The target is a glycoside hydrolase family 97 C-terminal domain-containing protein from Bacteroides thetaiotaomicron, possibly represented here by a single domain. Its binding site is a largely hydrophobic surface of β-strands, bordered by loops and a helix.

Target sequence: MQTLFWYDKPSFYNNEPEITFFENLPTVFDDSTVLLGEPGKQVFMARRKKDDWFVGGITNNNGSNEIITLNFLEPDKTYLAIVYTDDENERTSTHVKCSSFLTDSSQQMKFKLKPSGGVAIHFVPVMRGERIKYKKYKGQWL

Starting binder sequence: MKKYTIKELKRLLASVQKMLQDLEDAGSDKHLAKSAMRFIIPGLKDNIRETKRRIRRNGGNPENN

Predicted complex (target, then binder):
């Protein structure tokens, strides 16, 4: 019988920021929608659980610059976007950078995907009083 | 909620099925991409199932064009 210790310990000792995204994913989602998809080039998908949205994206071995429209987010809500991108300068063995920004359904997020690279994003609704903790997304390429 | 015709739903279904096939054939050595793929593939399968259900509920047959 496999022990819970085996499953927990690799996750417990890792500093890779993207582990937080993937270990905290719901097992069942309320909605799954394709944001972008060109056969042979890229796929971005958004999936919702309750008030949270999760996005995953990938590109082919050429890489690509992609822009996603955030119109799947509920209008008139502010979200914290917790964004995971490939960054060769990150010291962890997986080279993934984590950054965070306030955003809303009216914005477009821009990504420079590395060859064979990916993106993960967790969108969490934020209350008005919590907005002062975070900077707004300003349309920069991530 | 958006309303789609049966023809539009079938076009969507074919597109998503092709994306799923492409991902099942693809690979990457980057951890984020591999992990994102493990997130995307079940989502595409869910989307395919729901699209077929919508076709059936509107009187179409998702197994033919």
């Amino acid at each position: 019988m496999q022990t819970l210790f085996w499953y927990d310990k690799p996750s417990f000792y890792n500093n890779e920021p993207e582990i937080t995204f993937f270990e905290n994913l719901p097992t069942v989602f309320d909605d799954s929608t394709v944001l972008l998809g060109e056969p042979g080039k890229q796929v971005f998908m958004a999936r919702r659980k309750k008030d949270d949205w999760f996005v995953g994206g990938i590109t082919n071995n050429n890489g690509s610059n992609e822009i996603i429209t955030l119109n799947f987010l509920e209008p008139d809500k502010t979200y914290l976007a917790i964004v995971y991108t490939d960054d060769e300068n990150e010291r962890t063995s997986t080279h993934v950078k984590c950054s965070s920004f306030l955003t809303d359904s009216s914005q477009q997020m821009k990504f420079k995907l590395k060859p064979s690279g990916g993106v993960a994003i967790h969108f969490v609704p934020v209350m008005r009083g919590e907005r002062i903790k975070y900077k707004k997304y300003k349309g920069q390429w991530l | 909620m958006k309303k789609y015709t049966i023809k539009e739903l079938k076009r969507l279904l074919a597109s998503v099925q092709k994306m799923l096939q492409d991902l099942e054939d693809a690979g990457s050595d980057k951890h984020l991409a591999k992990s994102a793929m493990r997130f995307i593939i079940p989502g595409l399968k869910d989307n395919i199932r729901e699209t077929k259900r919508r076709i059936r509920r509107n009187g179409g047959n998702p197994e033919n064009n």

The binder is a 65-residue minibinder that meets the site with two helices and their connecting loop. All structures and binding effects are computed, not measured, and may be mistaken. Each mutant is compared with its parent, the best design up to that point, and every mutation is in the binder.

The first mutant, Ser35→Asn + Asn47→Leu, alters the second helix, where Ser35 packs on target Phe22 and Asn47 hydrogen-bonds to the backbone of target Ser32. The pair is predicted to favor binding and becomes the parent. Asn35 keeps the Phe22 contact, while Leu47 gives up the hydrogen bond and only grazes target Ser32 and Val34. These contacts do not explain the gain, and neither mutation can be credited alone.

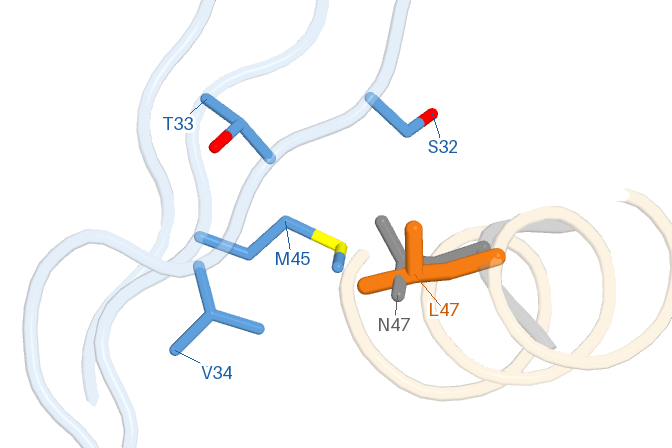
Asn47→Leu beside target Ser32, Thr33, Val34 and Met45, with the old side chain gray, the new one orange and target residues blue. These views use one predicted model apiece and draw its polar contacts as dashes; the description keeps to bonds found in a majority of the models.

Lys30→Glu + Ile40→Thr replaces a loop lysine that hydrogen-bonds to the backbone of target Pro115 and an isoleucine lying on target Met45, Gly56, Gly57 and Ile58. If tested, it should come out far behind the parent. Glu30 forms a salt bridge with target Lys114, but Thr40 retains only Ile58. A hydroxyl may be poorly suited to this nonpolar patch, although the charge reversal could also contribute.

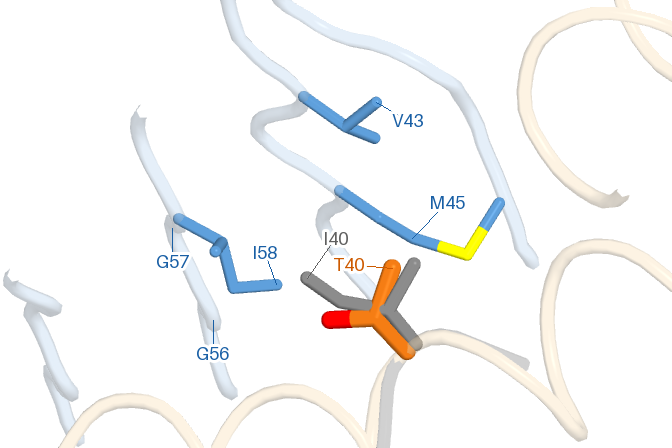
Ile40→Thr with target Val43, Met45, Gly56, Gly57 and Ile58.

Leu32→His + Ala33→His changes the start of the second helix. Leu32 sits among target Phe22, Tyr84, Thr85, Asp86, Val96, Gly118 and Val119, and Ala33 rests on target Gly117. The predicted effect on binding is sharply downward. The pose shifts, both histidines make only glancing contact, and binder Ser28, Lys30 and His31 lose their hydrogen bonds to the target. The polar rings probably fit poorly where aliphatic side chains sat closely.

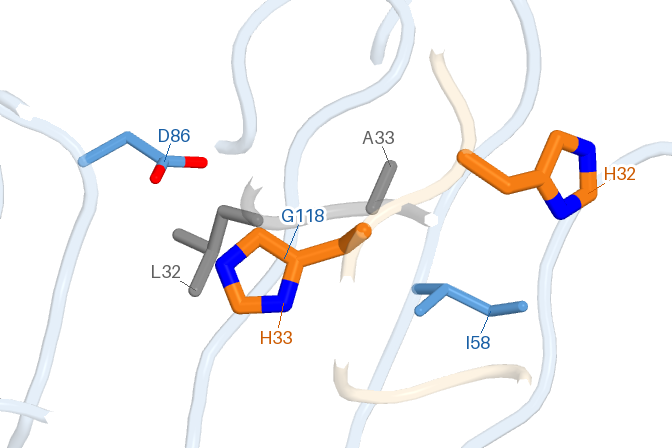
Leu32→His + Ala33→His near target Ile58, Asp86 and Gly118, with the old binder laid onto the new pose.

In Phe39→Tyr + Ile40→Gln, the isoleucine changes along with its neighbor, whose ring occupies a pocket of target Leu25, Phe29, Arg47, Phe54, Val55 and Gly56. For binding, the pair is predicted to be strongly detrimental. No reliable pose emerges, so new contacts cannot be assigned. Two added polar groups on a mostly hydrophobic surface are a plausible cause.

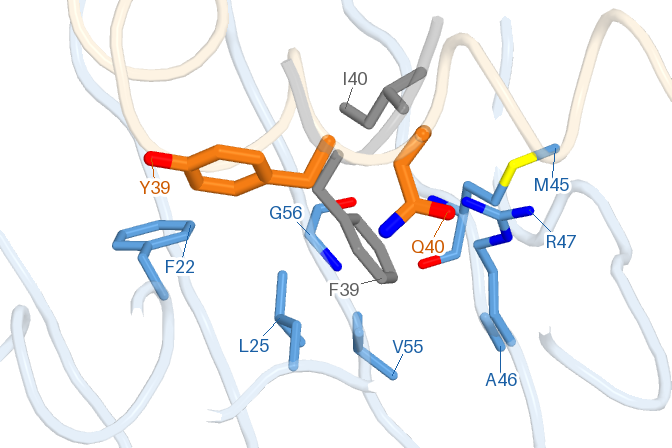
Phe39→Tyr + Ile40→Gln laid onto the parent's pose, near target Phe22, Leu25, Met45, Arg47, Val55 and Gly56.

Phe39→Ser + Asp46→Ser replaces the same pocket residue and an aspartate that forms a salt bridge with target Arg47. Carrying both serines, the binder is expected to bind far worse than the parent. Its position on the target is again uncertain. Serine can neither fill the pocket nor supply a negative charge, and either loss could matter.

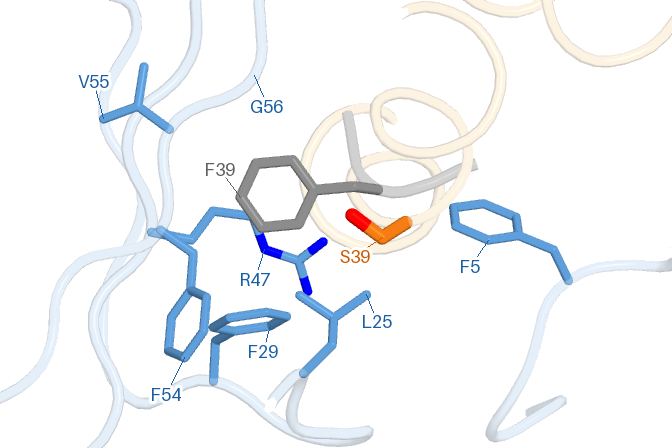
Phe39→Ser with target Phe5, Leu25, Phe29, Arg47, Phe54, Val55 and Gly56.

Leu23→Val shortens a first-helix residue that packs on target Val43 and Ile58. Modelled binding rises, and the mutation is carried forward. Val23 keeps both partners, while binder Leu47 gains target Thr33 and Met45 and binder Ile40 loses Met45. The smaller side chain may let the helices settle differently on the strands.

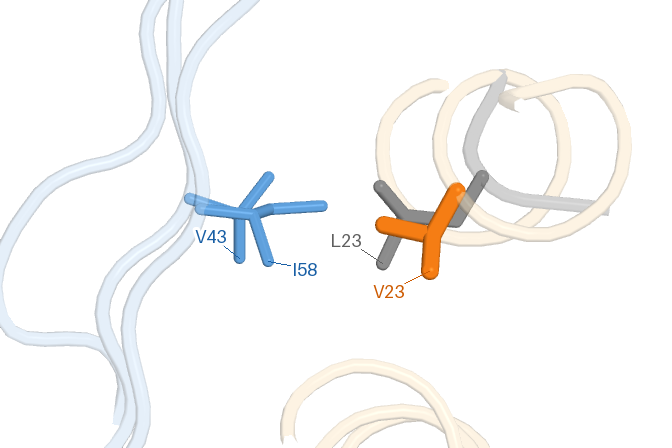
Leu23→Val against target Val43 and Ile58.

Ala33→Arg + Phe39→His alters the alanine on target Gly117 and the phenylalanine in the pocket, which in this parent also touches target Met45. The pair is predicted to strongly disfavor binding. Arg33 reaches target Ile58 and Ser116 and hydrogen-bonds to the Thr59 backbone. His39 bonds to the backbone of target Phe54 but loses Met45, Val55 and Gly56. The new hydrogen bonds apparently cannot offset reduced nonpolar packing, or possibly crowding at position 33.

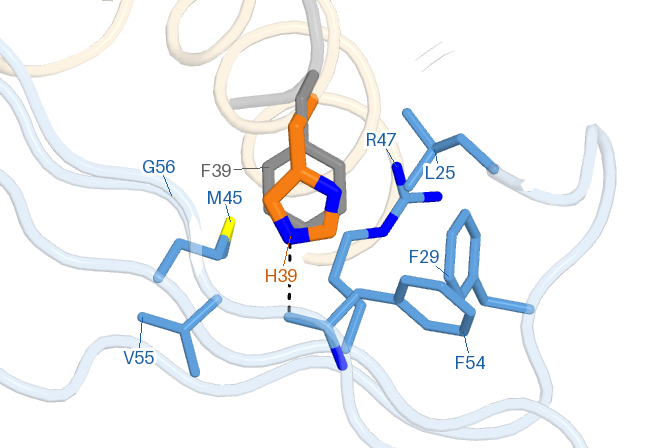
Phe39→His with target Leu25, Phe29, Met45, Arg47, Phe54, Val55 and Gly56.

Val23→Leu + Pro42→Glu restores leucine at the position touching target Val43 and Ile58 and replaces a second-helix proline that grazes target Arg47. This mutant should come out ahead of the parent, and it takes over that role. Glu42 remains marginal to Arg47, and Leu23 now only brushes target Ser116. Binder Met19 leaves target Val34, Gly37 and Val43, while binder Met1 and Tyr4 gain target Leu35, and Val34 and Gly37, respectively. Since only Pro42→Glu separates this design from the first mutant, it likely drives the gain, perhaps by removing a proline that disturbs helical hydrogen bonding.

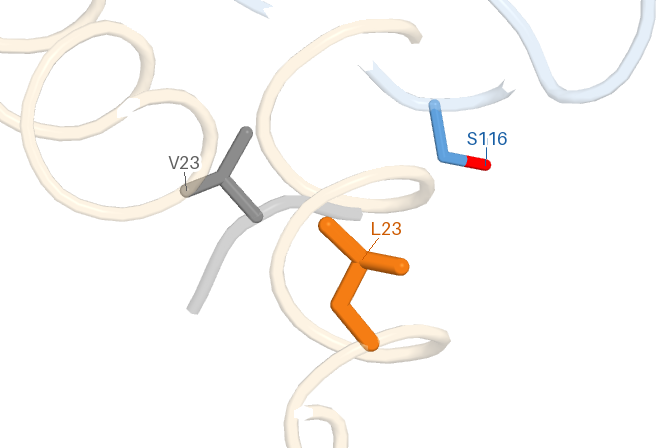
Val23→Leu near target Ser116, with the old binder laid onto the new pose.

Lys30→Met + Leu32→Pro changes a lysine now resting on target Ser116 and the leucine enclosed by target Phe22, Tyr84, Val96 and their neighbors. Predicted binding moves downward. Met30 scarcely reaches target Thr94, Pro32 keeps only Val96, and binder His31 and Ala33 lose packing contacts. Proline is probably too short to fill the leucine's pocket, though its effect is not isolated.

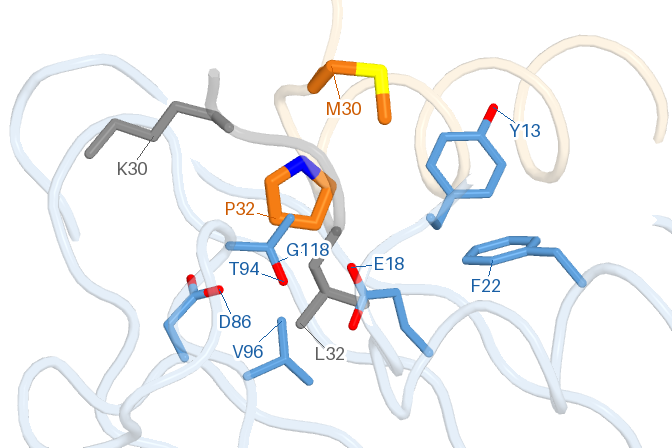
Leu32→Pro + Lys30→Met with target Tyr13, Glu18, Phe22, Asp86, Thr94, Val96 and Gly118.

Leu47→His replaces a residue that now packs on target Ser32, Thr33 and Met45. For binding, it is predicted to be neutral, and the parent is retained. His47 loses Thr33 and Met45 but hydrogen-bonds to the Ser32 backbone. At this strand, a polar contact seems able to substitute for some packing.

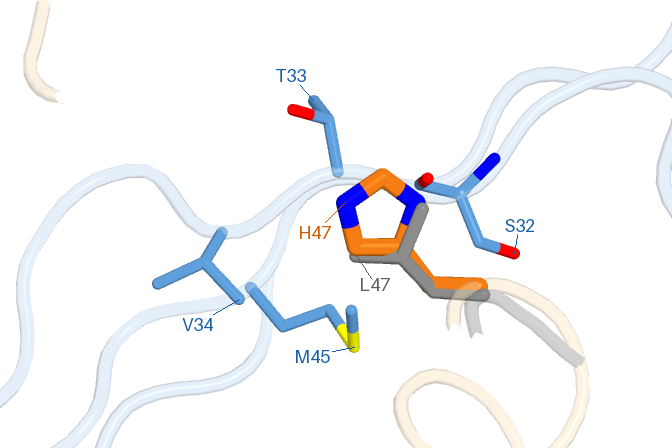
Leu47→His beside target Ser32, Thr33, Val34 and Met45.

Glu42→Arg reverses the charge of a residue in slight contact with target Arg47. With it, the binder is expected to bind like the parent. Arg42 is equally peripheral. This indifference to charge suggests that the earlier gain came from removing proline, not from attraction to Arg47.

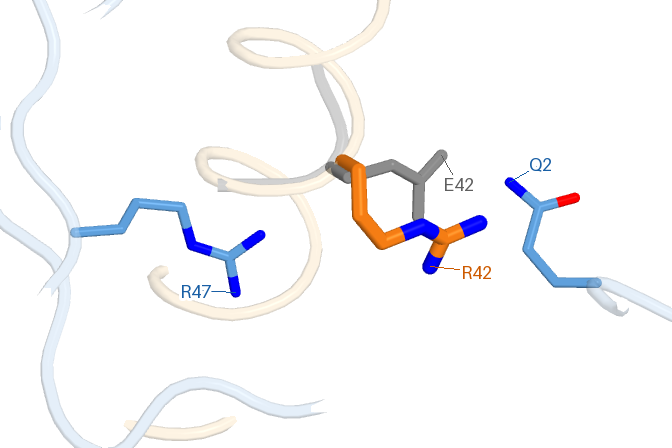
Glu42→Arg near target Gln2 and Arg47.

Leu9→Phe + Ile40→Gly changes a first-helix leucine that skims target Val34 and the isoleucine now covering target Val43, Gly56, Gly57 and Ile58. Modelled binding holds steady. Phe9 packs on Val34, and Gly40 only grazes target Met45, while binder Met19 picks up Ile58 and binder Phe39 picks up Met45. These contacts may compensate, but bulk at position 40 appears dispensable in this setting.

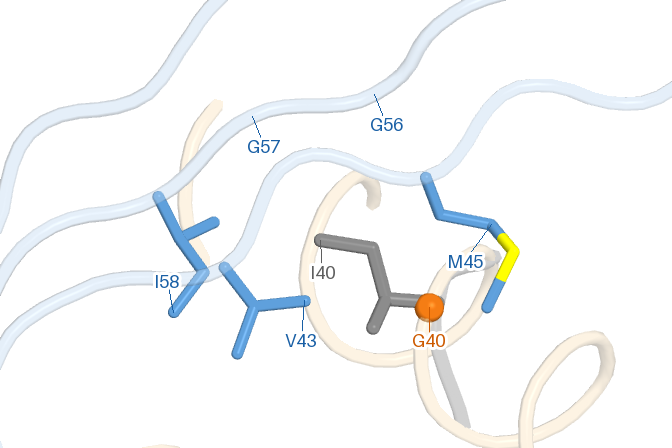
Ile40→Gly with target Val43, Met45, Gly56, Gly57 and Ile58.

Phe39→Tyr + Ile40→Ser alters the ring in the pocket by target Phe54 and the isoleucine over target Gly56 to Ile58. It is predicted to weigh heavily against binding. Tyr39 keeps the pocket contacts and hydrogen-bonds to the backbones of target Arg47 and Phe54. Ser40 makes little contact, and binder Met1 and Tyr4 lose theirs with target Leu35, Val34 and Gly37. Given the result with glycine, burying hydroxyl groups is a likelier cost than lost bulk.

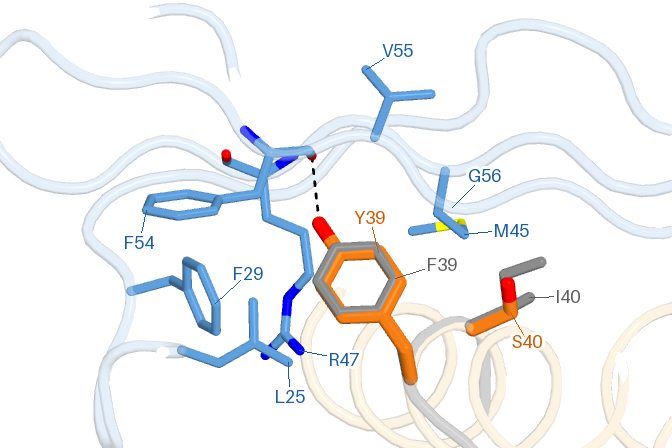
Phe39→Tyr + Ile40→Ser with target Leu25, Phe29, Met45, Arg47, Phe54, Val55 and Gly56.

Leu47→Gln places an amide where leucine touches target Ser32, Thr33 and Met45. If tested, it should come out level with the parent. Gln47 keeps Ser32 and Thr33 and hydrogen-bonds to the backbone of target Val34, while binder Phe39 and Ile40 take up Met45. As with histidine, exposed backbone appears to accommodate a polar side chain.

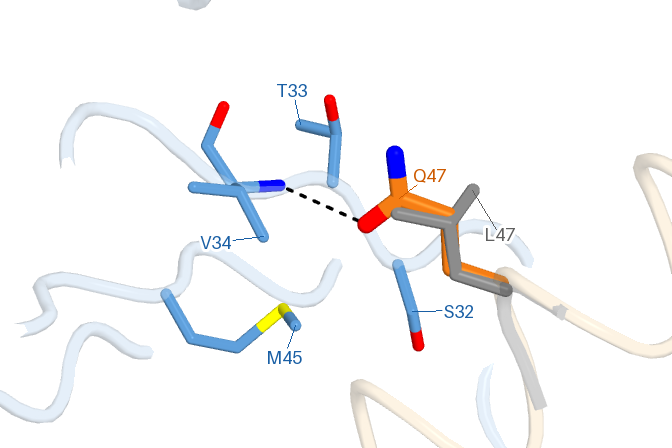
Leu47→Gln beside target Ser32, Thr33, Val34 and Met45.

Lys30→Asn removes the charge from the loop residue lying on target Ser116. Predicted binding moves in neither direction. Asn30 hydrogen-bonds to the Ser116 backbone, and binder His31 loses target Thr94. A positive charge therefore seems unnecessary here.

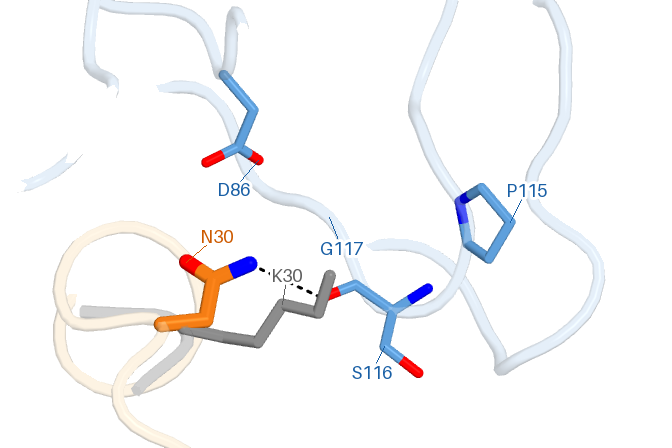
Lys30→Asn near target Asp86, Pro115, Ser116 and Gly117.

Met1→Gly + Glu42→Asp trims the terminal methionine, which packs on target Leu35 and Phe72, and the glutamate bordering target Arg47. The computed effect on binding is neutral. Gly1 only brushes target Asn71, and Asp42 stays marginal. The methionine's contacts probably contribute little, as is common at a flexible chain end.

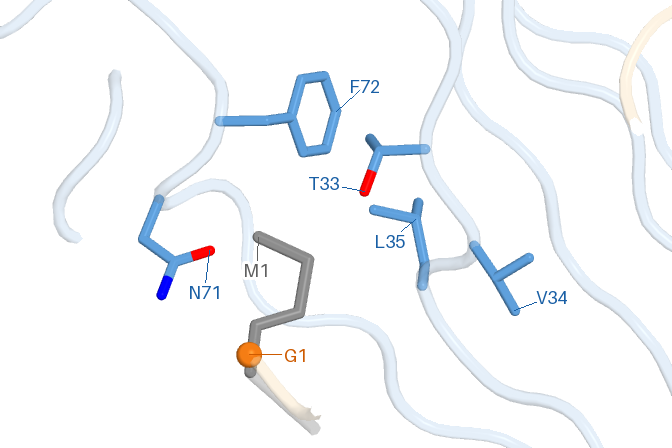
Met1→Gly near target Thr33, Val34, Leu35, Asn71 and Phe72.

Leu23→Ile + Phe39→Met changes the leucine grazing target Ser116 and the ring held among target Leu25, Phe29 and Phe54. Carrying these, the binder is predicted to bind about as well as the parent. Ile23 remains peripheral. Met39 loses target Phe29 and Gly56 but keeps Leu25, Arg47, Phe54 and Val55 and adds Phe21. The pocket seems to accept a long nonpolar side chain without requiring a ring.

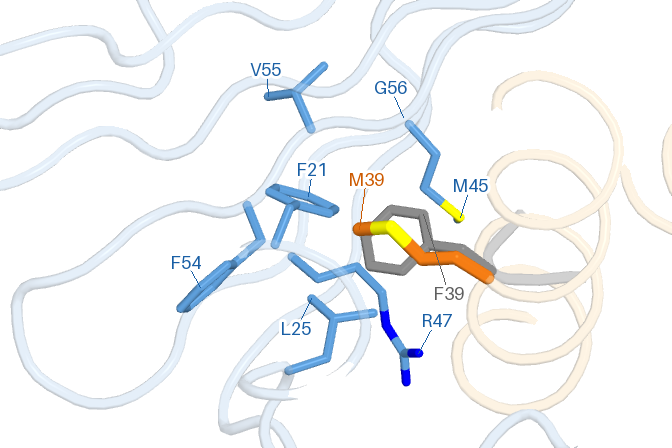
Phe39→Met with target Phe21, Leu25, Met45, Arg47, Phe54, Val55 and Gly56.

Leu32→Lys + Phe39→Val replaces the occupants of both pockets, one by target Tyr84 and Val96 and the other by target Leu25 and Phe54. Modelled binding drops. Lys32 forms a salt bridge with target Asp86 and hydrogen-bonds to the Thr94 backbone, retaining only Val96 of the leucine's partners. Val39 merely grazes target Phe22. The polar contacts probably cannot repay leaving both pockets underfilled.

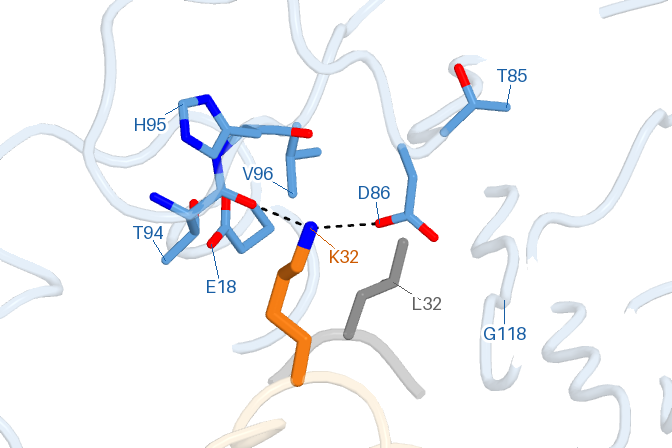
Leu32→Lys with target Glu18, Thr85, Asp86, Thr94, His95, Val96 and Gly118.

The best design overall is the parent established by Val23→Leu + Pro42→Glu. It differs from the start by Ser35→Asn + Pro42→Glu + Asn47→Leu, has a confidently modelled interface, and is predicted to bind far better.

Final binder sequence: MKKYTIKELKRLLASVQKMLQDLEDAGSDKHLAKNAMRFIIEGLKDLIRETKRRIRRNGGNPENN

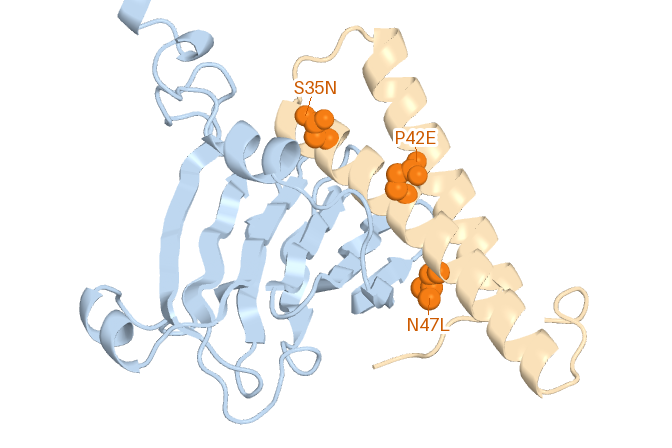
The final complex, with the target pale blue, the binder pale orange and side chains that differ from the start as orange spheres.

The predictions favor a binder whose second helix fills two hydrophobic pockets. Position 32 suits leucine, set among target Phe22, Tyr84, Val96 and Val119. Position 39 suits phenylalanine or methionine, against target Leu25, Phe54 and Val55. Mutants with histidine, proline or lysine at 32, or tyrosine, histidine, serine or valine at 39, all have weaker predicted binding, even when they add hydrogen bonds or a salt bridge. Each carries a second mutation, so these preferences are inferred.

Beside the pockets, the predictions favor a small alanine at binder position 33, against target Gly117, and no polar side chain at 40, where isoleucine covers the strand and glycine is tolerated alongside Phe9. Asp46 is worth keeping for its salt bridge with target Arg47, though it is never changed alone. The margins are more permissive: binder position 47 accepts leucine, histidine or glutamine, position 30 lysine or asparagine, and position 42 either charge, with proline best avoided there.